Researcher: The target is bleomycin resistance protein: MSAVLHPAIPILRIFDVDKAKEFYLDFLGFALDWEHRFTPDLPLYVQISRGGVTLHLSEHYGDGTPGSAVYIKVDNIGGFLRELHDKKARFARPDPNDQDVSINDPFGNILRFDGSRD

The starting nanobody, numbered sequentially, is: QVQLVESGGGLAQAGGSLRLSCAASGRSVSSLDMAWFRQPPGKEREFVAAGYAISGNTYYADSVKGRFTISRDNAKNTVYLQMNSLKPEDTAVYYCAAILGGSASADSDGDYWGQGTQVTVSS

Predicted complex (target, then binder):
Amino acid sequence: MSAVLHPAIPILRIFDVDKAKEFYLDFLGFALDWEHRFTPDLPLYVQISRGGVTLHLSEHYGDGTPGSAVYIKVDNIGGFLRELHDKKARFARPDPNDQDVSINDPFGNILRFDGSRD
Amino acid sequence: QVQLVESGGGLAQAGGSLRLSCAASGRSVSSLDMAWFRQPPGKEREFVAAGYAISGNTYYADSVKGRFTISRDNAKNTVYLQMNSLKPEDTAVYYCAAILGGSASADSDGDYWGQGTQVTVSS
């Protein structure tokens, strides 16, 4: 049986758990799948997901480079941008009529959402 | 299921060294976040060291920094705790613990623990 690769899971570097949760969970609508640290004073490692997208967020140095970019295709980009627009969050307020958006997280990571068809 | 078996404990003199081993089965140590904890006599279990699979980062309790080193040997599927400059206050039962690290799986079983190995450091 040939090896089977599954979709990649980007690991993004974060520096503040509360700000990361505000941005990724509250604003972008990702769900928290799990988080891990052996003791409370160690760096946190988190899996989040929404639809077909899974990301890891890491406070560990060496995980991910600050300023990394992730490109995400979106079905119904207008609905997604309207969702973000209506939240009135300080992070971004995109025009719901756009076909794409680039949004920086609080740590300099770049999320590019694209509704164009293949 | 992951099973962990500690070994390498025993008697040491202050200033001496010991190396603890944690042999894993059921999963490769290359996919596990591993930690060492210890329970001193009459006290609660406390964190000693951790090594993370994806990042390769290691972390240590302040009381052992510079004296203890966590490492792994993938060929032997074993994690080590090298303990140098031992002190009587290092006397404890040492436990290794593991969790599936860096690679989320629907089958994650939570934390796994060994049975412990006694370390006794005489003055």
């Amino acid at each position: 049986m040939s090896a089977v690769l599954h979709p990649a899971i980007p690991i993004l570097r974060i520096f503040d758990v509360d700000k990361a949760k505000e941005f990724y969970l509250d604003f972008l609508g990702f769900a928290l799948d799990w988080e891990h640290r052996f003791t409370p004073d160690l760096p946190l490692y988190v899996q989040i997901s929404r639809g077909g997208v899974t990301l890891h967020l890491s406070e560990h140095y060496g995980d991910g480079t600050p300023g990394s970019a992730v490109y995400i295709k979106v079905d119904n980009i207008g609905g997604f941008l309207r969702e973000l627009h209506d939240k009135k969050a300080r992070f971004a307020r995109p025009d719901p009529n756009d076909q794409d958006v680039s949004i920086n997280d609080p740590f300099g990571n770049i999320l590019r959402f694209d509704g164009s068809r293949d | 299921q992951v099973q962990l078996v500690e070994s390498g404990g025993g008697l040491a003199q202050a200033g001496g060294s010991l190396r603890l081993s944690c042999a894993a089965s059921g999963r490769s140590v290359s996919s596990l976040d591993m930690a060492w904890f210890r329970q001193p006599p009459g006290k609660e279990r406390e964190f000693v060291a951790a090594g993370y699979a994806i990042s390769g980062n290691t972390y240590y309790a302040d009381s052992v920094k510079g004296r203890f080193t966590i490492s792994r040997d993938n060929a032997k599927n074993t994690v080590y705790l090298q303990m140098n400059s031992l002190k009587p206050e290092d006397t404890a039962v040492y436990y290794c613990a593991a969790i599936l690290g860096g690679s989320a799986s629907a089958d994650s079983d939570g934390d796994y623990w060994g049975q412990g190995t006694q370390v006794t450091v005489s003055s």

Modeller: Every structure here is computed, and every verdict on binding comes from a prediction rather than a measurement.

Researcher: The first mutant changes the binder's tyrosine 59 to isoleucine in CDR2, plus alanine 97 to proline, glycine 102 to leucine and serine 103 to glycine in CDR3. What did those residues touch?

Modeller: Tyr59 lay against the target's Leu42, Pro43 and His60, hydrogen-bonding to the last. Gly102's backbone bonded to target His56, Ser103 grazed it, and Ala97 had no lasting contact. The mutant underperforms in silico. No reliable pose emerges, so no single change can be blamed.

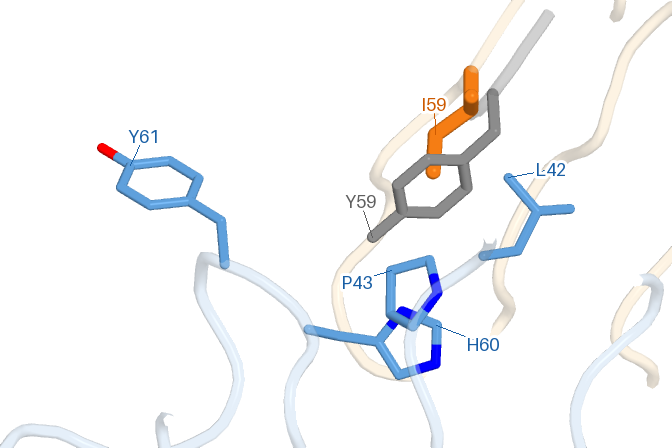
Tyrosine 59 to isoleucine near Leu42, Pro43 and His60, with the old side chain gray, the new orange and target residues blue. Each close-up shows one of several predicted models, with close polar atoms joined by dashes; the text counts only contacts that most of the models share.

Researcher: What about tyrosine 52 to leucine alone?

Modeller: This CDR2 ring rested on the target's Phe38, Leu42 and His60. The change is predicted to be strongly deleterious, leaving the pose uncertain. Leucine is hydrophobic too, but probably cannot replace a broad, flat ring.

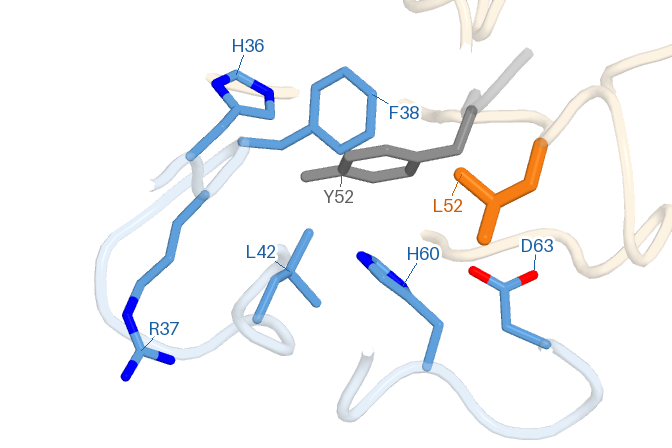
Tyrosine 52 to leucine near target Phe38, Leu42 and His60.

Researcher: And methionine 34 to alanine, in CDR1?

Modeller: Met34 only brushed target Phe38. The predicted effect is positive, and this becomes the parent. Alanine brushes Phe38 too, so the contacts don't explain the gain.

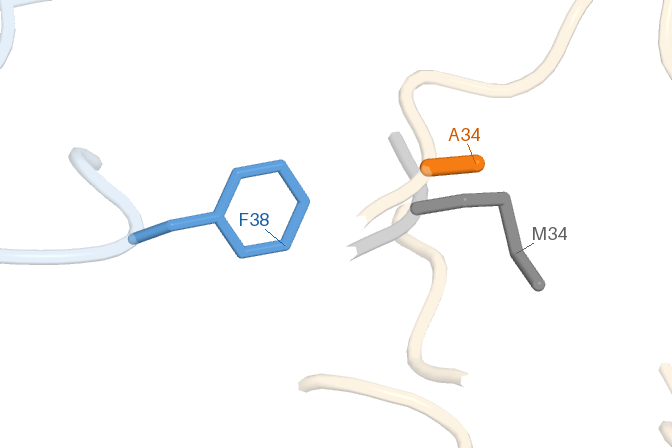
Methionine 34 to alanine beside target Phe38.

Researcher: Next come tyrosine 52 to isoleucine, serine 55 to histidine, tyrosine 59 to tryptophan and serine 103 to alanine.

Modeller: The tyrosines flanked target His60, while the serines made only glancing contacts. The calculation strongly disfavors this mutant and finds no dependable pose. Losing the ring at 52 may be enough to explain that.

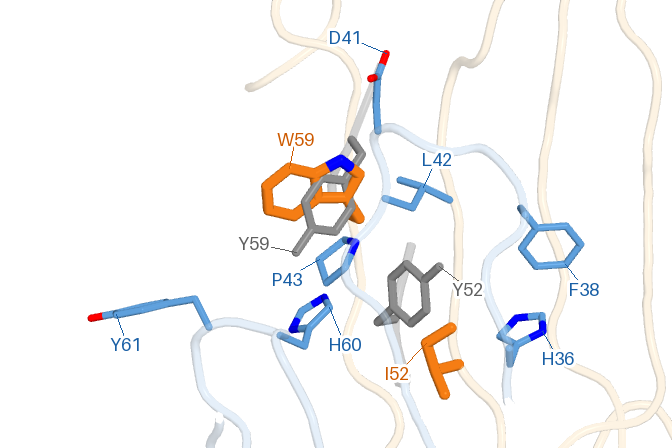
Tyrosine 59 to tryptophan and tyrosine 52 to isoleucine around target Phe38, Leu42 and His60.

Researcher: How about isoleucine 54 to leucine, serine 108 to glutamate and aspartate 109 to leucine?

Modeller: Ile54 skimmed the target's Ile11 and Asp63; the two CDR3 residues had no stable partner. The mutant outperforms the parent in silico and replaces it. Leu54 settles against Asp63, Leu109 meets target Trp34, and Glu108 stays free. Covering tryptophan with a hydrophobic side chain plausibly helps.

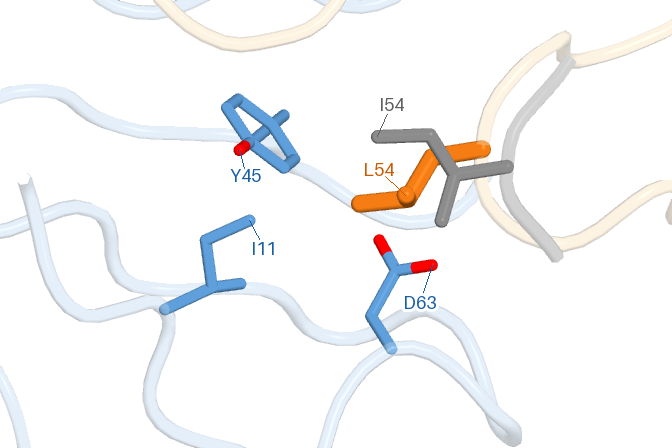
Isoleucine 54 to leucine near target Ile11 and Asp63.

Researcher: Within CDR3, what of isoleucine 99 to valine, glycine 101 to leucine, aspartate 107 to threonine and aspartate 111 to tyrosine?

Modeller: Ile99 contacted the target's His36 and Phe38, Asp111 hydrogen-bonded to His36, and the others were unengaged. This is expected to be a stronger binder, and all four changes carry forward. Val99 keeps its contacts, Leu101 reaches the target's Trp34, His36 and Tyr45, and Tyr111 retains the hydrogen bond while leaning on His36 and Phe38. The binder's Asp33 and Ala106 gain bonds to His36 and target Gln47 respectively, though Gly102 loses its bond. Broader coverage of the aromatic patch likely contributes.

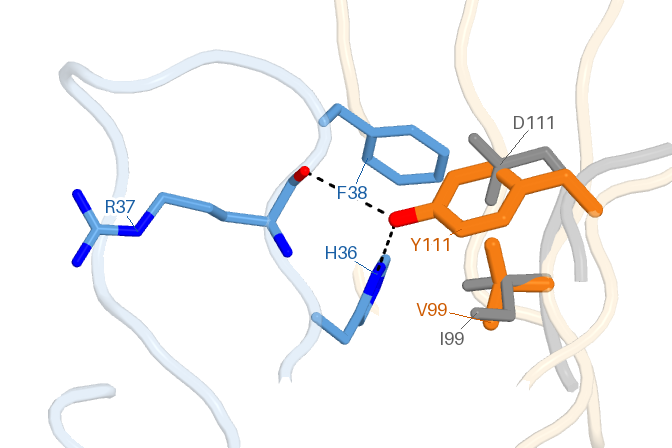
Aspartate 111 to tyrosine and isoleucine 99 to valine beside target His36 and Phe38.

Researcher: Suppose we change tyrosine 52 to phenylalanine, tyrosine 59 to proline and serine 103 to lysine?

Modeller: Tyr52 sat on the target's Phe38 and His60, Tyr59 held its original contacts, and Ser103 grazed Ile9 and Gln47. The combination is predicted to be neutral, so the parent stays. Phe52 preserves the packing, whereas Pro59 touches only Leu42. The ring at 52 seems more important than the one at 59.

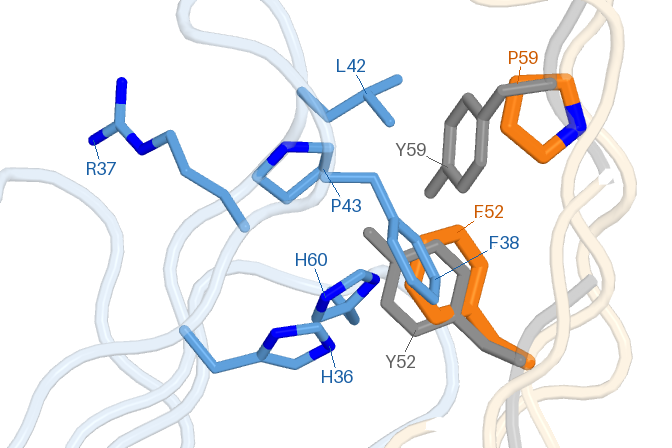
Tyrosine 52 to phenylalanine and tyrosine 59 to proline near target Phe38, Leu42 and His60.

Researcher: And alanine 34 back to methionine, alanine 106 to arginine and leucine 109 to proline?

Modeller: Ala34 brushed target Phe38, Ala106's backbone bonded to Gln47, and Leu109 covered Trp34 and His36. The prediction hardly moves, and the parent is retained. Arg106 hydrogen-bonds to the target's Ser49 and Gly51 backbone, but Pro109 keeps only Trp34, and binder Tyr59 leaves His60. Gains and losses may cancel.

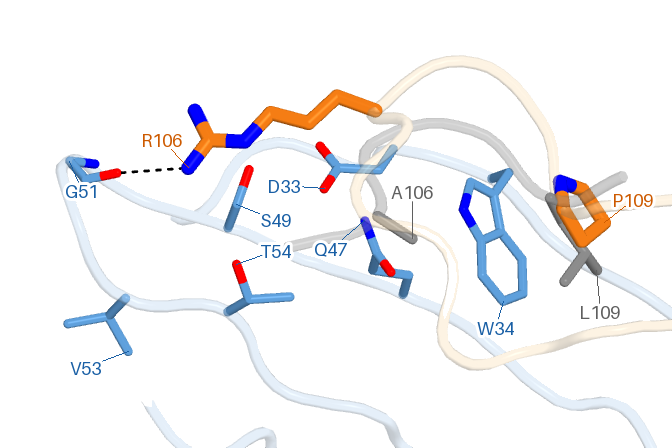
Alanine 106 to arginine and leucine 109 to proline near target Trp34, Gln47 and Ser49, with the old binder laid onto the new pose.

Researcher: What happens with alanine 35 to tyrosine, tyrosine 59 to histidine, alanine 106 to leucine and glutamate 108 to leucine?

Modeller: Ala35 sat against target Phe38, Tyr59 bonded to His60, Ala106 to Gln47, and Glu108 skimmed Trp34. The predicted effect is strongly negative, with no trustworthy pose. Tyr35 might crowd Phe38, though that change isn't isolated.

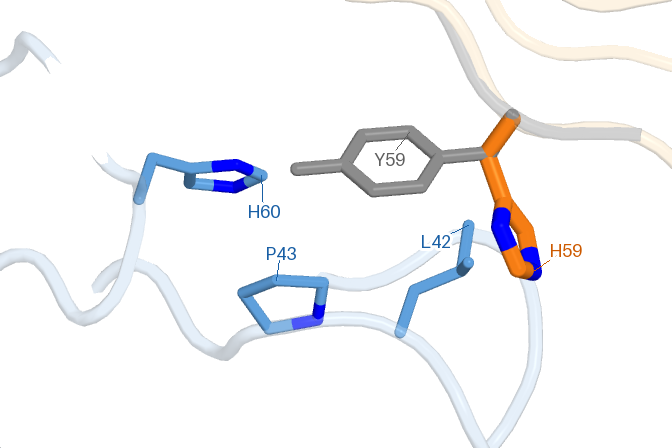
Tyrosine 59 to histidine near target Leu42, Pro43 and His60, with the mutant laid onto the earlier pose.

Researcher: Consider aspartate 33 to asparagine, alanine 35 to serine, leucine 54 to valine and serine 55 to asparagine.

Modeller: The first pair touched target Phe38, with Asp33 also bonded to His36; the second pair met Asp63. The calculation shows no real preference, so nothing is adopted. Asn33 and Ser35 preserve their contacts, while Val54 loosens from Asp63 and Asn55 packs and bonds there. Such modest substitutions apparently fit.

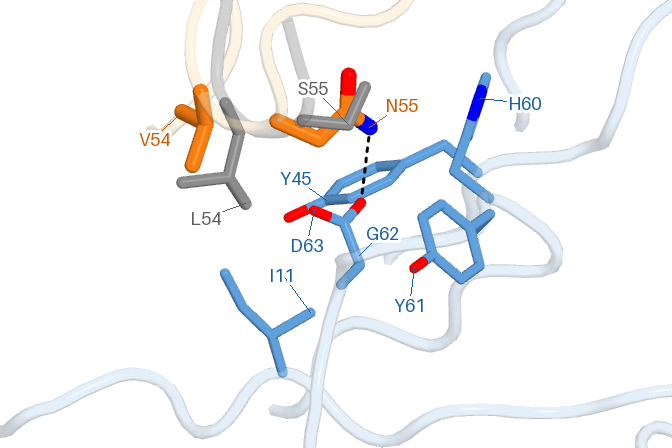
Serine 55 to asparagine and leucine 54 to valine near target Asp63.

Researcher: What about aspartate 33 to glutamine, serine 103 to glycine and serine 105 to glycine?

Modeller: Asp33 engaged the target's His36 and Phe38, Ser103 lightly touched Ile9 and Gln47, and Ser105 was free. The calculation favors this mutant, making it the parent. Gln33 keeps only Phe38, binder Tyr52 now hydrogen-bonds to His36, and Gly103's backbone bonds to Gln47. Glycine's flexibility may help the loop settle.

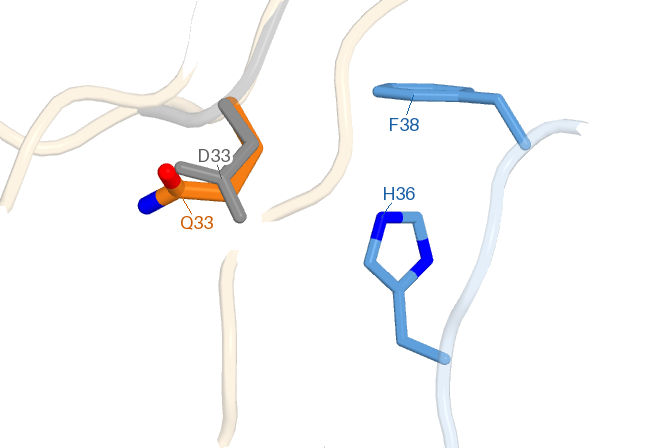
Aspartate 33 to glutamine beside target His36 and Phe38.

Researcher: Now take tyrosine 52 to arginine, serine 55 to alanine, tyrosine 59 to lysine and glycine 102 to arginine.

Modeller: Tyr52 spanned the target's His36, Phe38 and His60. Ser55 bonded to Asp63 and Tyr61's backbone, Tyr59 bonded to His60, and Gly102 grazed Trp34, Gln47 and His56. A much weaker binder is expected. Arg52 forms a salt bridge with Asp63 but abandons His36 and Phe38, while Ala55 and Lys59 lose the hydrogen bonds. The new charge pair seemingly cannot compensate.

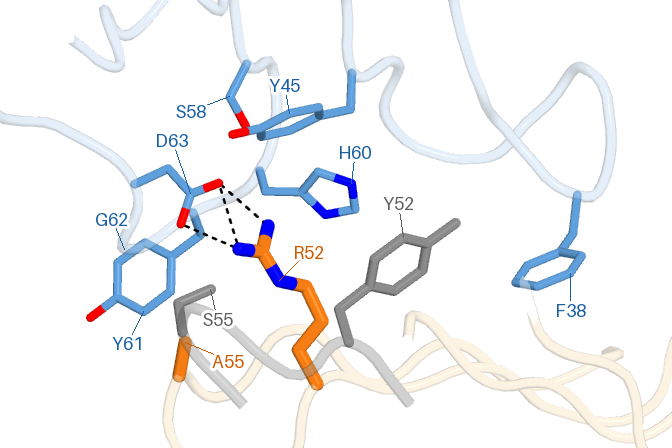
Tyrosine 52 to arginine and serine 55 to alanine near target Phe38, His60 and Asp63.

Researcher: And alanine 50 to valine, tyrosine 52 to methionine and tyrosine 111 to histidine?

Modeller: All three touched target Phe38, and both tyrosines bonded to His36. The mutant badly underperforms in silico. Val50 still meets Phe38, but Met52 retains only His60 and His111 just grazes His36. Stripping both tyrosines from this patch is the likely cost.

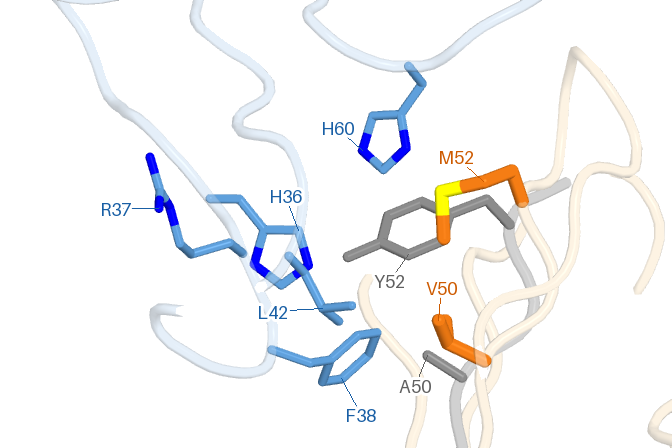
Tyrosine 52 to methionine and alanine 50 to valine near target His36, Phe38 and His60.

Researcher: How do tyrosine 52 to glycine, serine 55 to glycine and glycine 102 to leucine fare?

Modeller: Tyr52 covered the target's His36, Phe38 and His60, Ser55 held the Tyr61–Asp63 loop, and Gly102 made faint contacts. The set is predicted to be deleterious. Gly52 scarcely reaches His60, Gly55 bonds to Asp63 through its backbone, and Leu102 only skims His56. The missing ring probably matters, though binder Ala53's new contacts with Tyr45 and His60 may soften the loss.

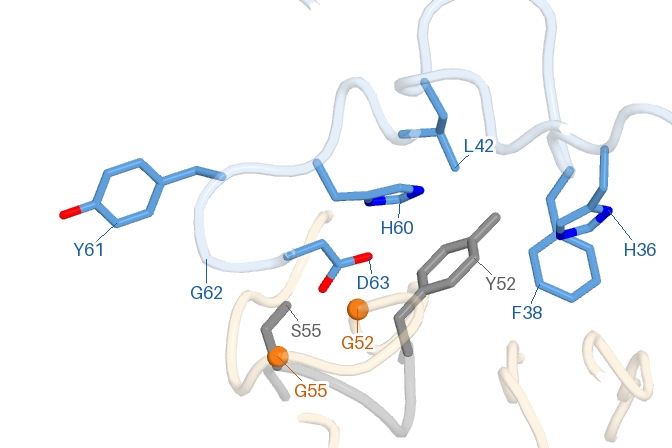
Tyrosine 52 to glycine and serine 55 to glycine near target Phe38, His60 and Asp63.

Researcher: And glycine 102 to aspartate by itself?

Modeller: Gly102 lightly touched the target's Trp34, Gln47 and His56. The predicted effect is neutral, and the parent stands. Aspartate touches the same residues just as lightly, with small contact gains and losses elsewhere that may balance.

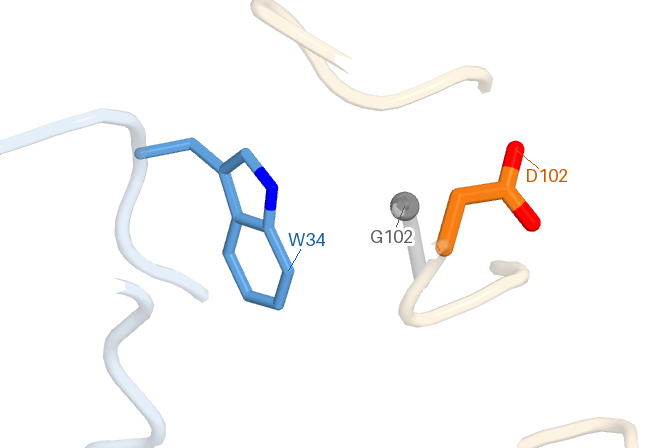
Glycine 102 to aspartate beside target Trp34.

Researcher: Which design comes out best?

Modeller: The parent that gained Gln33, Gly103 and Gly105. It has a confidently modelled interface and is predicted to bind far better than the start: QVQLVESGGGLAQAGGSLRLSCAASGRSVSSLQAAWFRQPPGKEREFVAAGYALSGNTYYADSVKGRFTISRDNAKNTVYLQMNSLKPEDTAVYYCAAVLLGGAGATELGYYWGQGTQVTVSS

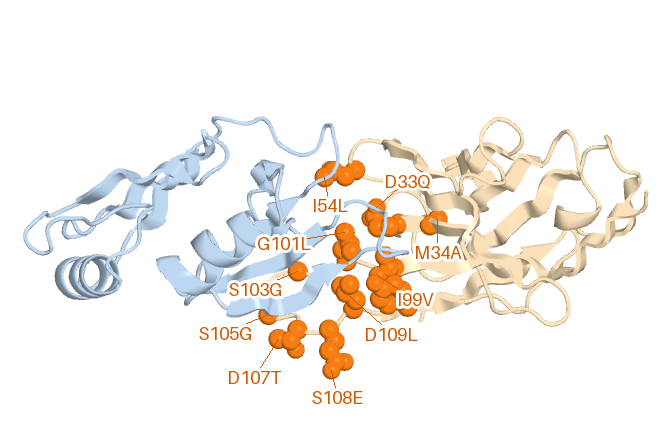
The final complex, with the target pale blue, the binder pale orange and side chains differing from the start as orange spheres.

Researcher: So what does this target want?

Modeller: The predictions favor enclosing its Phe38 and His36. On the binder, that means an aromatic ring at 52, tyrosine at 111, framework Phe37 and Phe47, and small residues at 35 and 50. Leucines at 101 and 109 suit target Trp34, a hydrogen-bonding side chain at 55 suits Asp63, and the CDR3 backbone at 103 and 106 engages Gln47. Tyr59 covers the target's Leu42, Pro43 and His60 but appears less essential. Avoid non-aromatic residues at 52, which every such mutant argues against. Be wary of bulk at 35 and 102, although that evidence comes only from combined changes.